# Varying a nanobody against a phospholipid transport protein

The target is the phospholipid transport system transporter-binding protein from Alteromonadaceae, possibly one domain of it: MSERTLITLSGALDRQSLTKDWWSQLSSSDKQSYRQAGACTFDFAKVERVDSAGLAWTINAIRDGRAQGIKITLCNLPEKMLKLAKISEIDALLPVQNATPSQ

The starting binder is a 122-residue nanobody: EVQLVESGGGLVQPGRSLTLSCAASGFTLSNSIMGWYRQAPGKQRELVALILGGNTNYADSVKGRFTISRDNAKNSIYLQMNSLRPEDTALYYCAKEADDDDGTIDLNVTYWGQGTQVTVSS

The site has two parts. Target loops supply D14, P78 and the stretch from V47 to V50, while a helical region presents K80, K83 and I87. The nanobody's CDR3 pairs its backbone with target E48 and V50 and sets acidic side chains against R49, K80 and K83. CDR2 rests on target K83 and I87, and framework Y37 hydrogen-bonds to K83.

Every structure and outcome here is computed, and none is measured. Numbering runs sequentially along each chain, without an antibody scheme. Each mutant carries replacements in the nanobody and is compared with its parent, the best design so far, called the reference.

Mutant 1. E97->D in CDR3 is predicted to boost binding greatly. Like glutamate, aspartate lies against target K80 and forms salt bridges with K80 and K83. Elsewhere, binder N57 gains contact with target K86, including a hydrogen bond to its backbone. The shorter acid may let the nanobody settle closer to the helix. This becomes the reference.

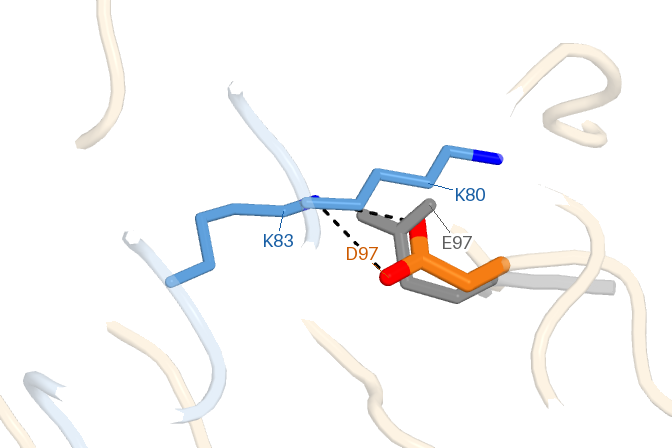
E97->D beside target K80 and K83, with the old side chain in gray, the new in orange and target residues in blue. In every panel, a dashed line is a polar contact in that particular model; some don't hold up in repeat predictions, and the text doesn't count them.

Mutant 2. T104->Q in CDR3 is computed to be strongly unfavorable. Both residues lean on target R49, so the contacts do not explain the loss. Compact, branched threonine may support the loop's shape better than flexible glutamine.

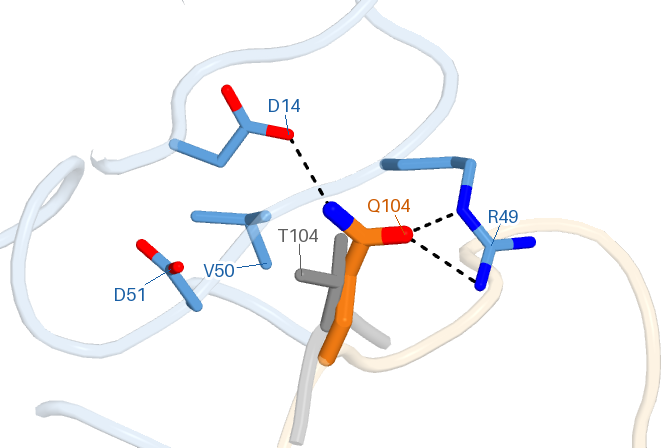
T104->Q with target D14, R49, V50 and D51.

Mutant 3. N57->D in CDR2 leaves predicted affinity about the same. Aspartate loses the hydrogen bond to target K86 and only grazes that residue, while binder I105 loses contact with target K80. Neither interaction seems essential. The reference keeps N57.

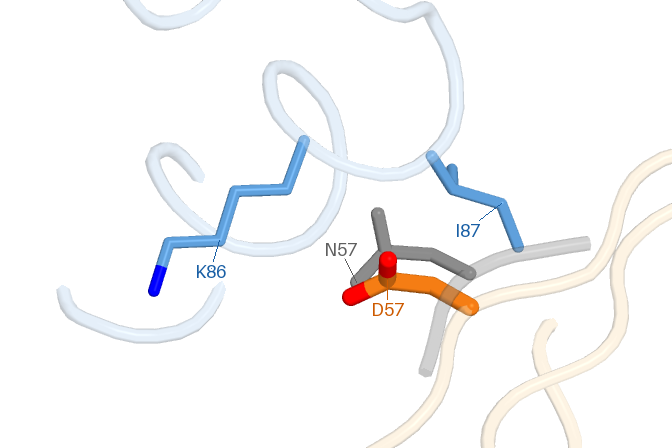
N57->D near target K86 and I87.

Mutant 4. For L107->V in CDR3, the predicted effect is positive. Valine keeps the backbone hydrogen bond to target E48 and still nestles against E48, R49, V50 and P78, but no longer reaches V47 or K80. Binder D100 also loses its salt bridge to target R49. These losses do not explain the gain, though valine's preference for an extended backbone may suit the pairing. V107 is carried forward.

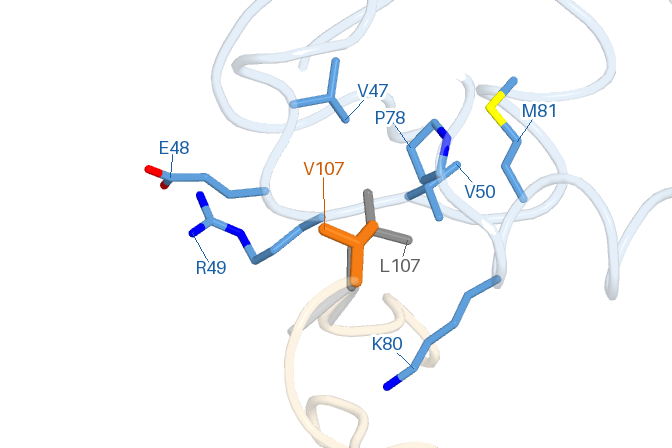
L107->V among target V47 to V50, P78, K80 and M81.

Mutant 5. D102->Y in CDR3 is computed to be neutral. Neither side chain holds a steady contact with the target. Nearby, binder D100 regains its bridge to target R49 and binder T104 meets target D14, without net benefit. The reference is unchanged.

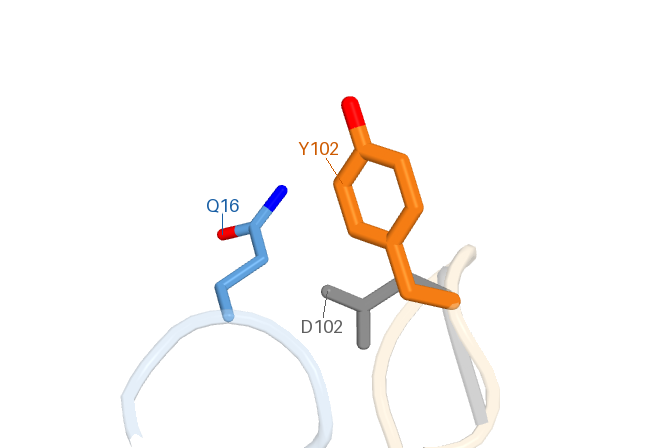
D102->Y with target Q16.

Mutant 6. With D97->A/V109->E in CDR3, predicted affinity is much lower, and no reliable bound arrangement emerges. Alanine cannot make the salt bridges that D97 forms with target K80 and K83. Binder V109 has a backbone hydrogen bond with K80, which glutamate could in principle retain. Losing the acid at 97 is a plausible cause, but the two effects are not separated.

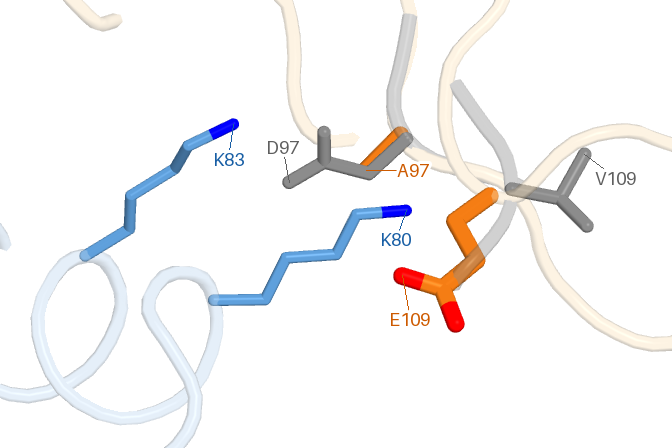
D97->A/V109->E laid onto the reference pose, beside target K80 and K83.

Mutant 7. I33->L/D102->Y, in CDR1 and CDR3, is computed to be favorable. Residue 33 shifts its contact from target I87 to K83, and Y102 just brushes target Q16. The contacts of binder D100 with target R49 and binder T104 with target D14 return. Since D102->Y alone restores those without benefit, leucine probably makes the difference, perhaps by covering the lysine's hydrocarbon stem. Both replacements enter the reference.

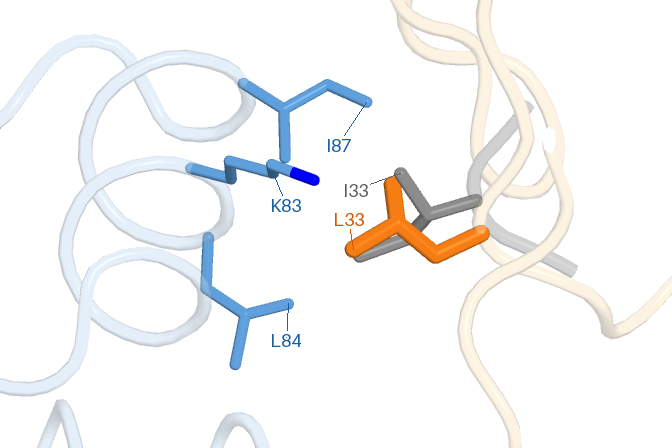
I33->L with target K83, L84 and I87.

Mutant 8. T104->G/T110->D in CDR3 is predicted to diminish binding sharply, leaving the nanobody's placement uncertain. In the reference, T104 touches target D14, R49 and V50 and has a backbone hydrogen bond with R49, while T110 hydrogen-bonds to target K80. Glycine may loosen the loop, and aspartate may fit poorly despite its complementary charge. Either could be responsible.

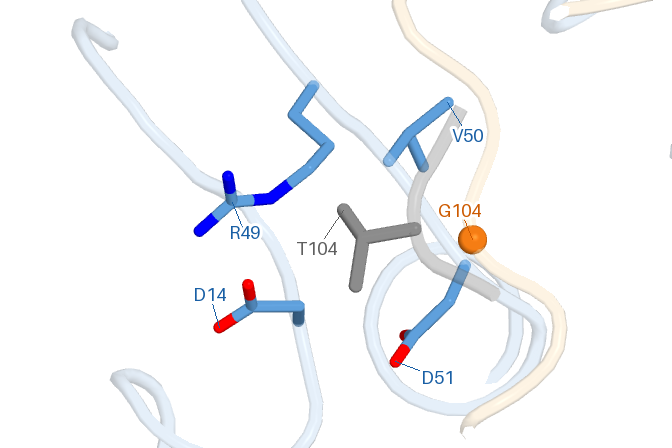
T104->G beside target D14, R49, V50 and D51.

Mutant 9. N55->R/N57->Y in CDR2 makes little predicted difference. Arginine keeps position 55 against target I87. Tyrosine preserves contact with target K86 and I87 but gives up the hydrogen bond to the K86 backbone. This edge of the site seems to accept larger residues without rewarding them, and neither is kept.

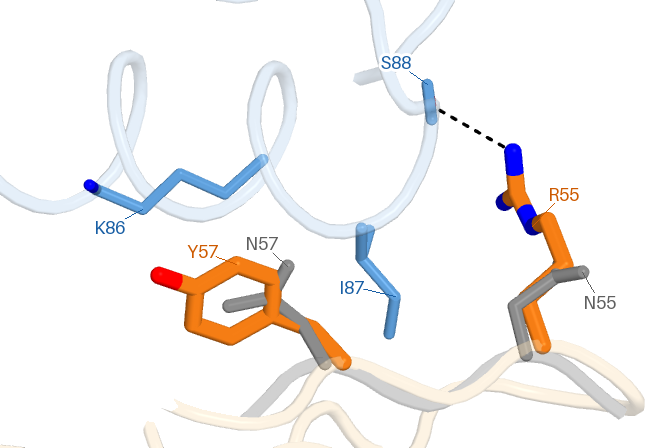
N55->R/N57->Y near target K86, I87 and S88.

Mutant 10. The predicted effect of T56->Q in CDR2 is neutral. Old and new side chains both scarcely reach target I87, so the longer amide apparently finds no partner. T56 stays.

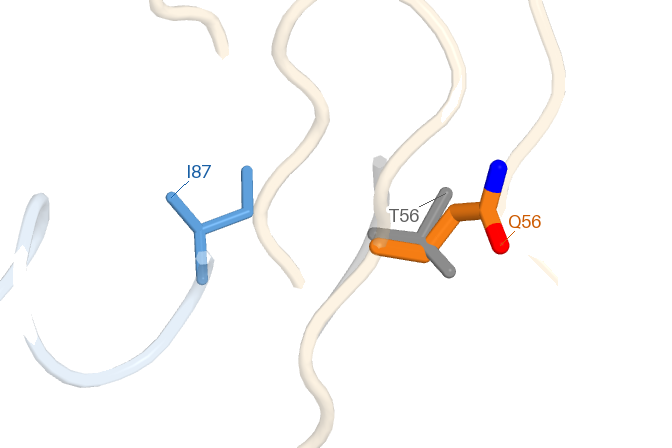
T56->Q with target I87.

Mutant 11. D100->Y in CDR3 has a strongly negative predicted effect, and the complex cannot be modelled with confidence. Tyrosine removes the charge that pairs with target R49. Yet mutant 4 improves while losing that bridge, so the ring's bulk or the loss of negative charge in this region may matter more than the single contact.

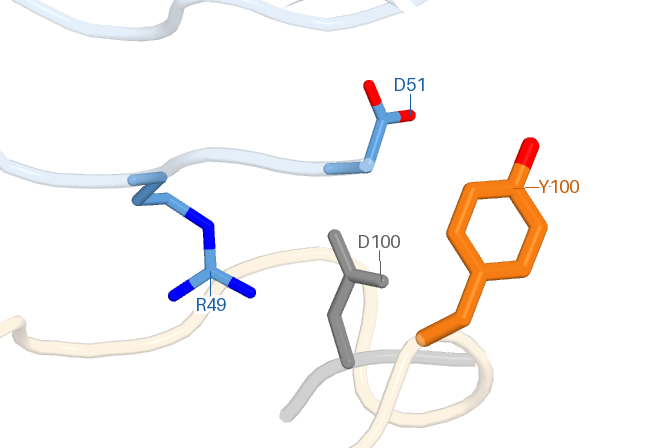
D100->Y overlaid on the reference pose, with target R49 and D51.

Mutant 12. With L50->E/Y102->N, in CDR2 and CDR3, predicted affinity is lower. Glutamate keeps leucine's contact with target K83 and adds I87, but forms no salt bridge. Residue 102 still only skims target Q16. Binder N57 loses its hydrogen bond to target K86, and binder I105 its contact with target L84. Partly burying an unpaired acid could be the cost, although L50->E is not tested alone.

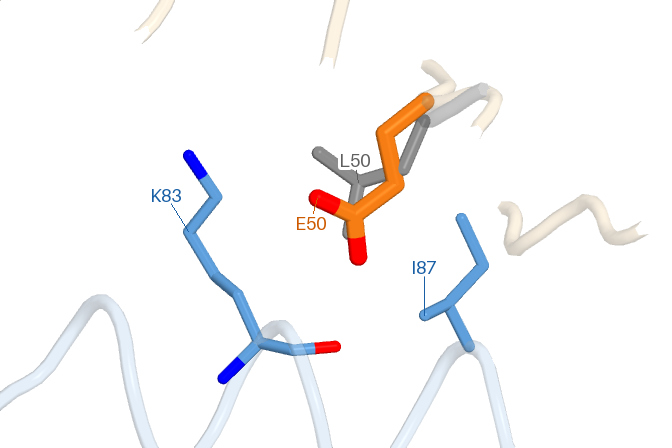
L50->E beside target K83 and I87.

Mutant 13. L50->I/Y102->W leaves predicted binding essentially level. Isoleucine touches target I87 as well as K83, and tryptophan, like tyrosine, hardly engages target Q16. Together with the previous mutant, this suggests that position 50 suits a hydrophobic residue. The reference stands.

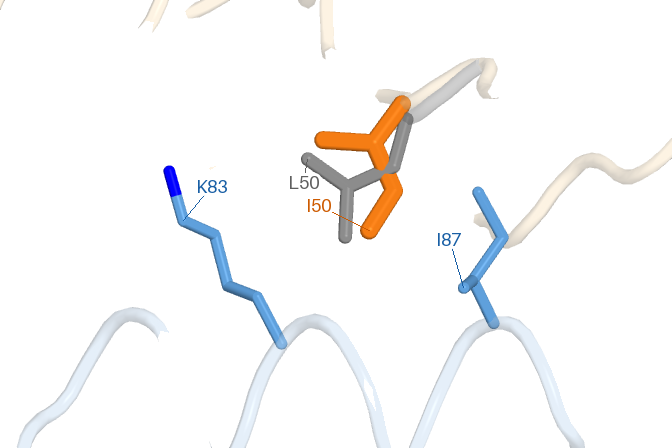
L50->I beside target K83 and I87.

Mutant 14. I105->N/D106->E in CDR3 is computed to be highly unfavorable, with no dependable binding geometry. In the reference, I105 pairs its backbone with target V50 and lies against K80 and L84. Binder D106 has a salt bridge with target R49 and a backbone hydrogen bond with K80. Both residues thus span the two parts of the site, and either a polar side chain at 105 or a longer acid at 106 might upset that link.

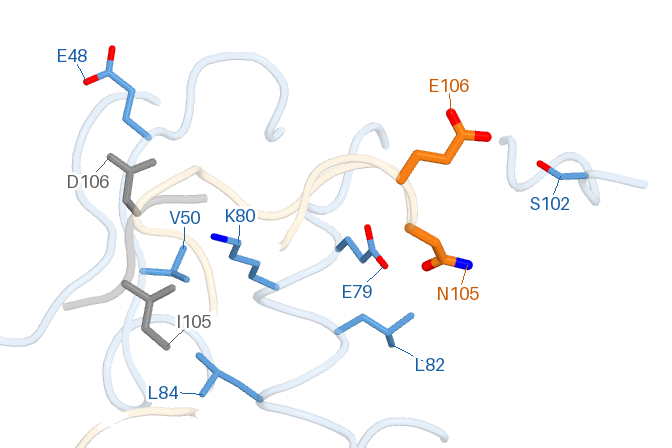
I105->N/D106->E laid onto the reference pose, with target residues including E48, V50, K80 and L84.

Mutant 15. T56->M in CDR2 brings no appreciable change in predicted affinity. Methionine, like threonine, makes only glancing contact with target I87. A hydrophobic side chain seems to offer no more here than a polar one, and it is not adopted.

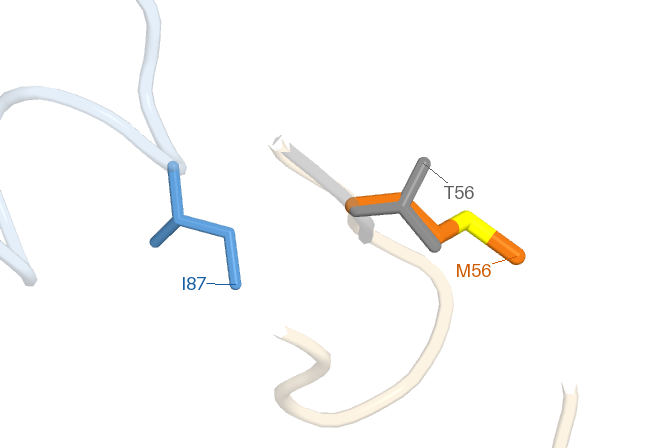
T56->M with target I87.

Mutant 16. D97->N in CDR3 is predicted to diminish binding greatly, and the bound position becomes uncertain. Asparagine is close to aspartate in size but lacks the charge for salt bridges with target K80 and K83. This strongly suggests that charge matters at 97, in keeping with mutant 6.

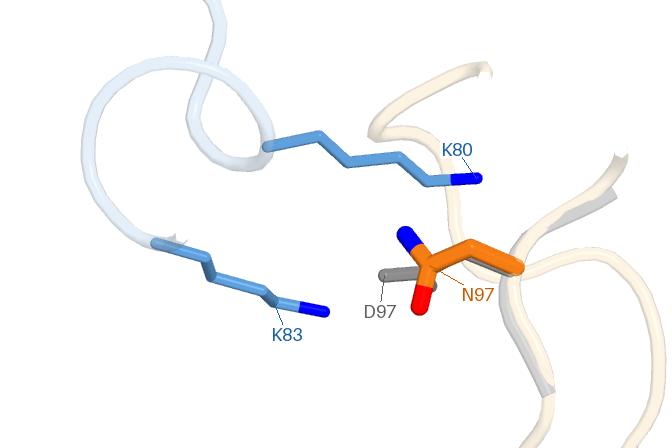
D97->N overlaid on the reference pose, beside target K80 and K83.

Mutant 17. N57->Y alone is computed to be neutral. The ring rests on target K86 and I87 as asparagine does, without the hydrogen bond to the K86 backbone. As in mutants 3 and 9, that bond appears dispensable. N57 remains.

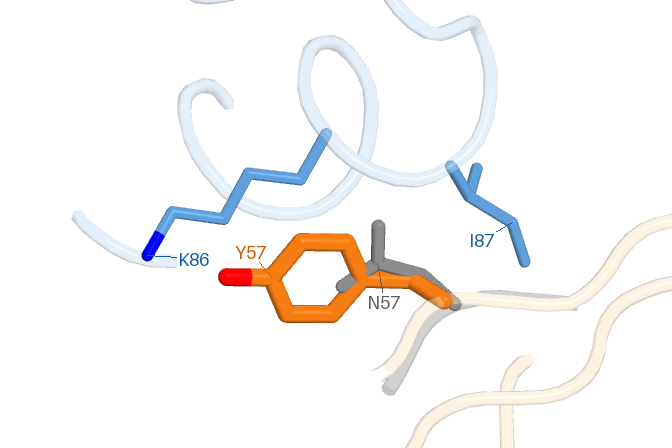
N57->Y near target K86 and I87.

Mutant 18. With I51->M in CDR2, predicted affinity holds steady. Both residues sit at the fringe of target I87. Binder L50 gains a contact with I87, to no evident advantage, and the reference is retained.

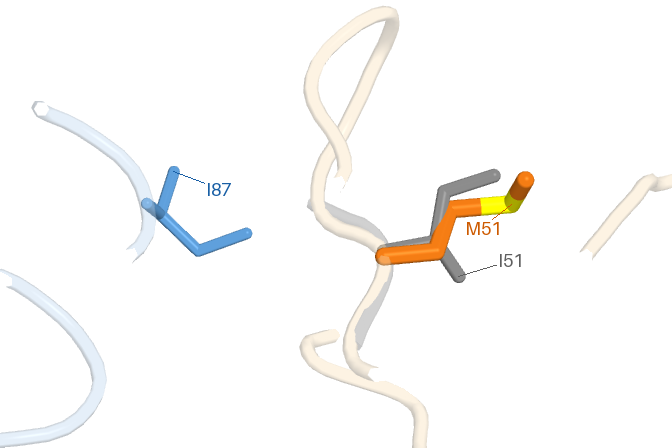
I51->M with target I87.

Mutant 19. For G103->T/T104->I in CDR3, the predicted effect is strongly negative, and no trustworthy model of the complex results. Binder G103 has little contact with target D51, whereas T104 fits against target D14, R49 and V50. A side chain at 103 may restrict the loop's turn, and isoleucine keeps threonine's branching but adds bulk and loses the hydroxyl. Their shares of the loss are unknown.

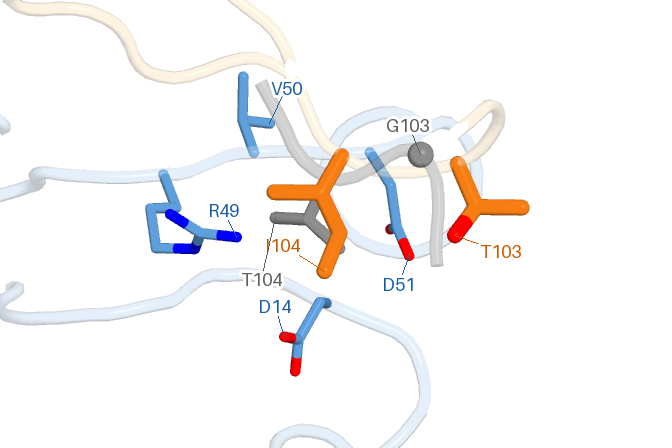
G103->T/T104->I laid onto the reference pose, with target D14, R49, V50 and D51.

The best design overall is mutant 7, which carries I33->L/E97->D/D102->Y/L107->V. Its modelled interface is confident, and its predicted affinity is much higher than that of the starting nanobody.

Its sequence is: EVQLVESGGGLVQPGRSLTLSCAASGFTLSNSLMGWYRQAPGKQRELVALILGGNTNYADSVKGRFTISRDNAKNSIYLQMNSLRPEDTALYYCAKDADDDYGTIDVNVTYWGQGTQVTVSS

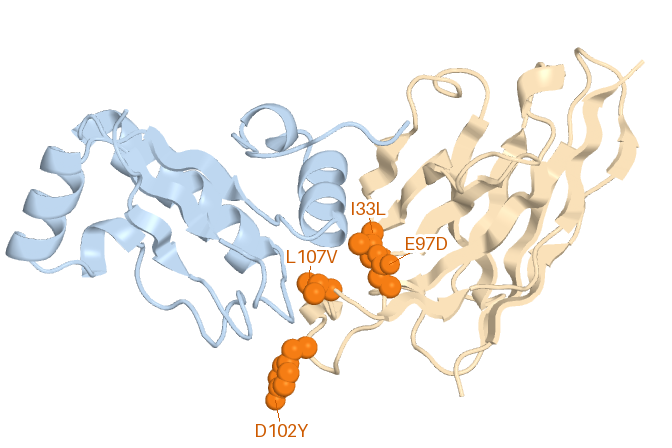
The final complex, with the target in pale blue, the nanobody in pale orange and side chains that differ from the start as orange spheres.

Against this target, the predictions favor an acidic CDR3 facing R49, K80 and K83. Binder position 97 does best as aspartate, ahead of glutamate and far ahead of neutral asparagine, while D100 and D106 pair with target R49. The favored loop has threonine at 104, hydrophobic isoleucine at 105 and valine over leucine at 107, with backbone pairing to target E48 and V50. Binder V109 and T110 add hydrogen bonds to target K80. Around target K83, the models favor leucine at 33 and leucine or isoleucine at 50, alongside the hydrogen bond from binder Y37.

Binder positions 51, 55, 56, 57 and 102 appear tolerant but offer little predicted gain. The predictions argue against neutralizing 97, putting tyrosine at 100 or replacing T104. Less directly, from paired replacements, they also discourage an acid at 50 and disturbing G103, I105, D106 or T110.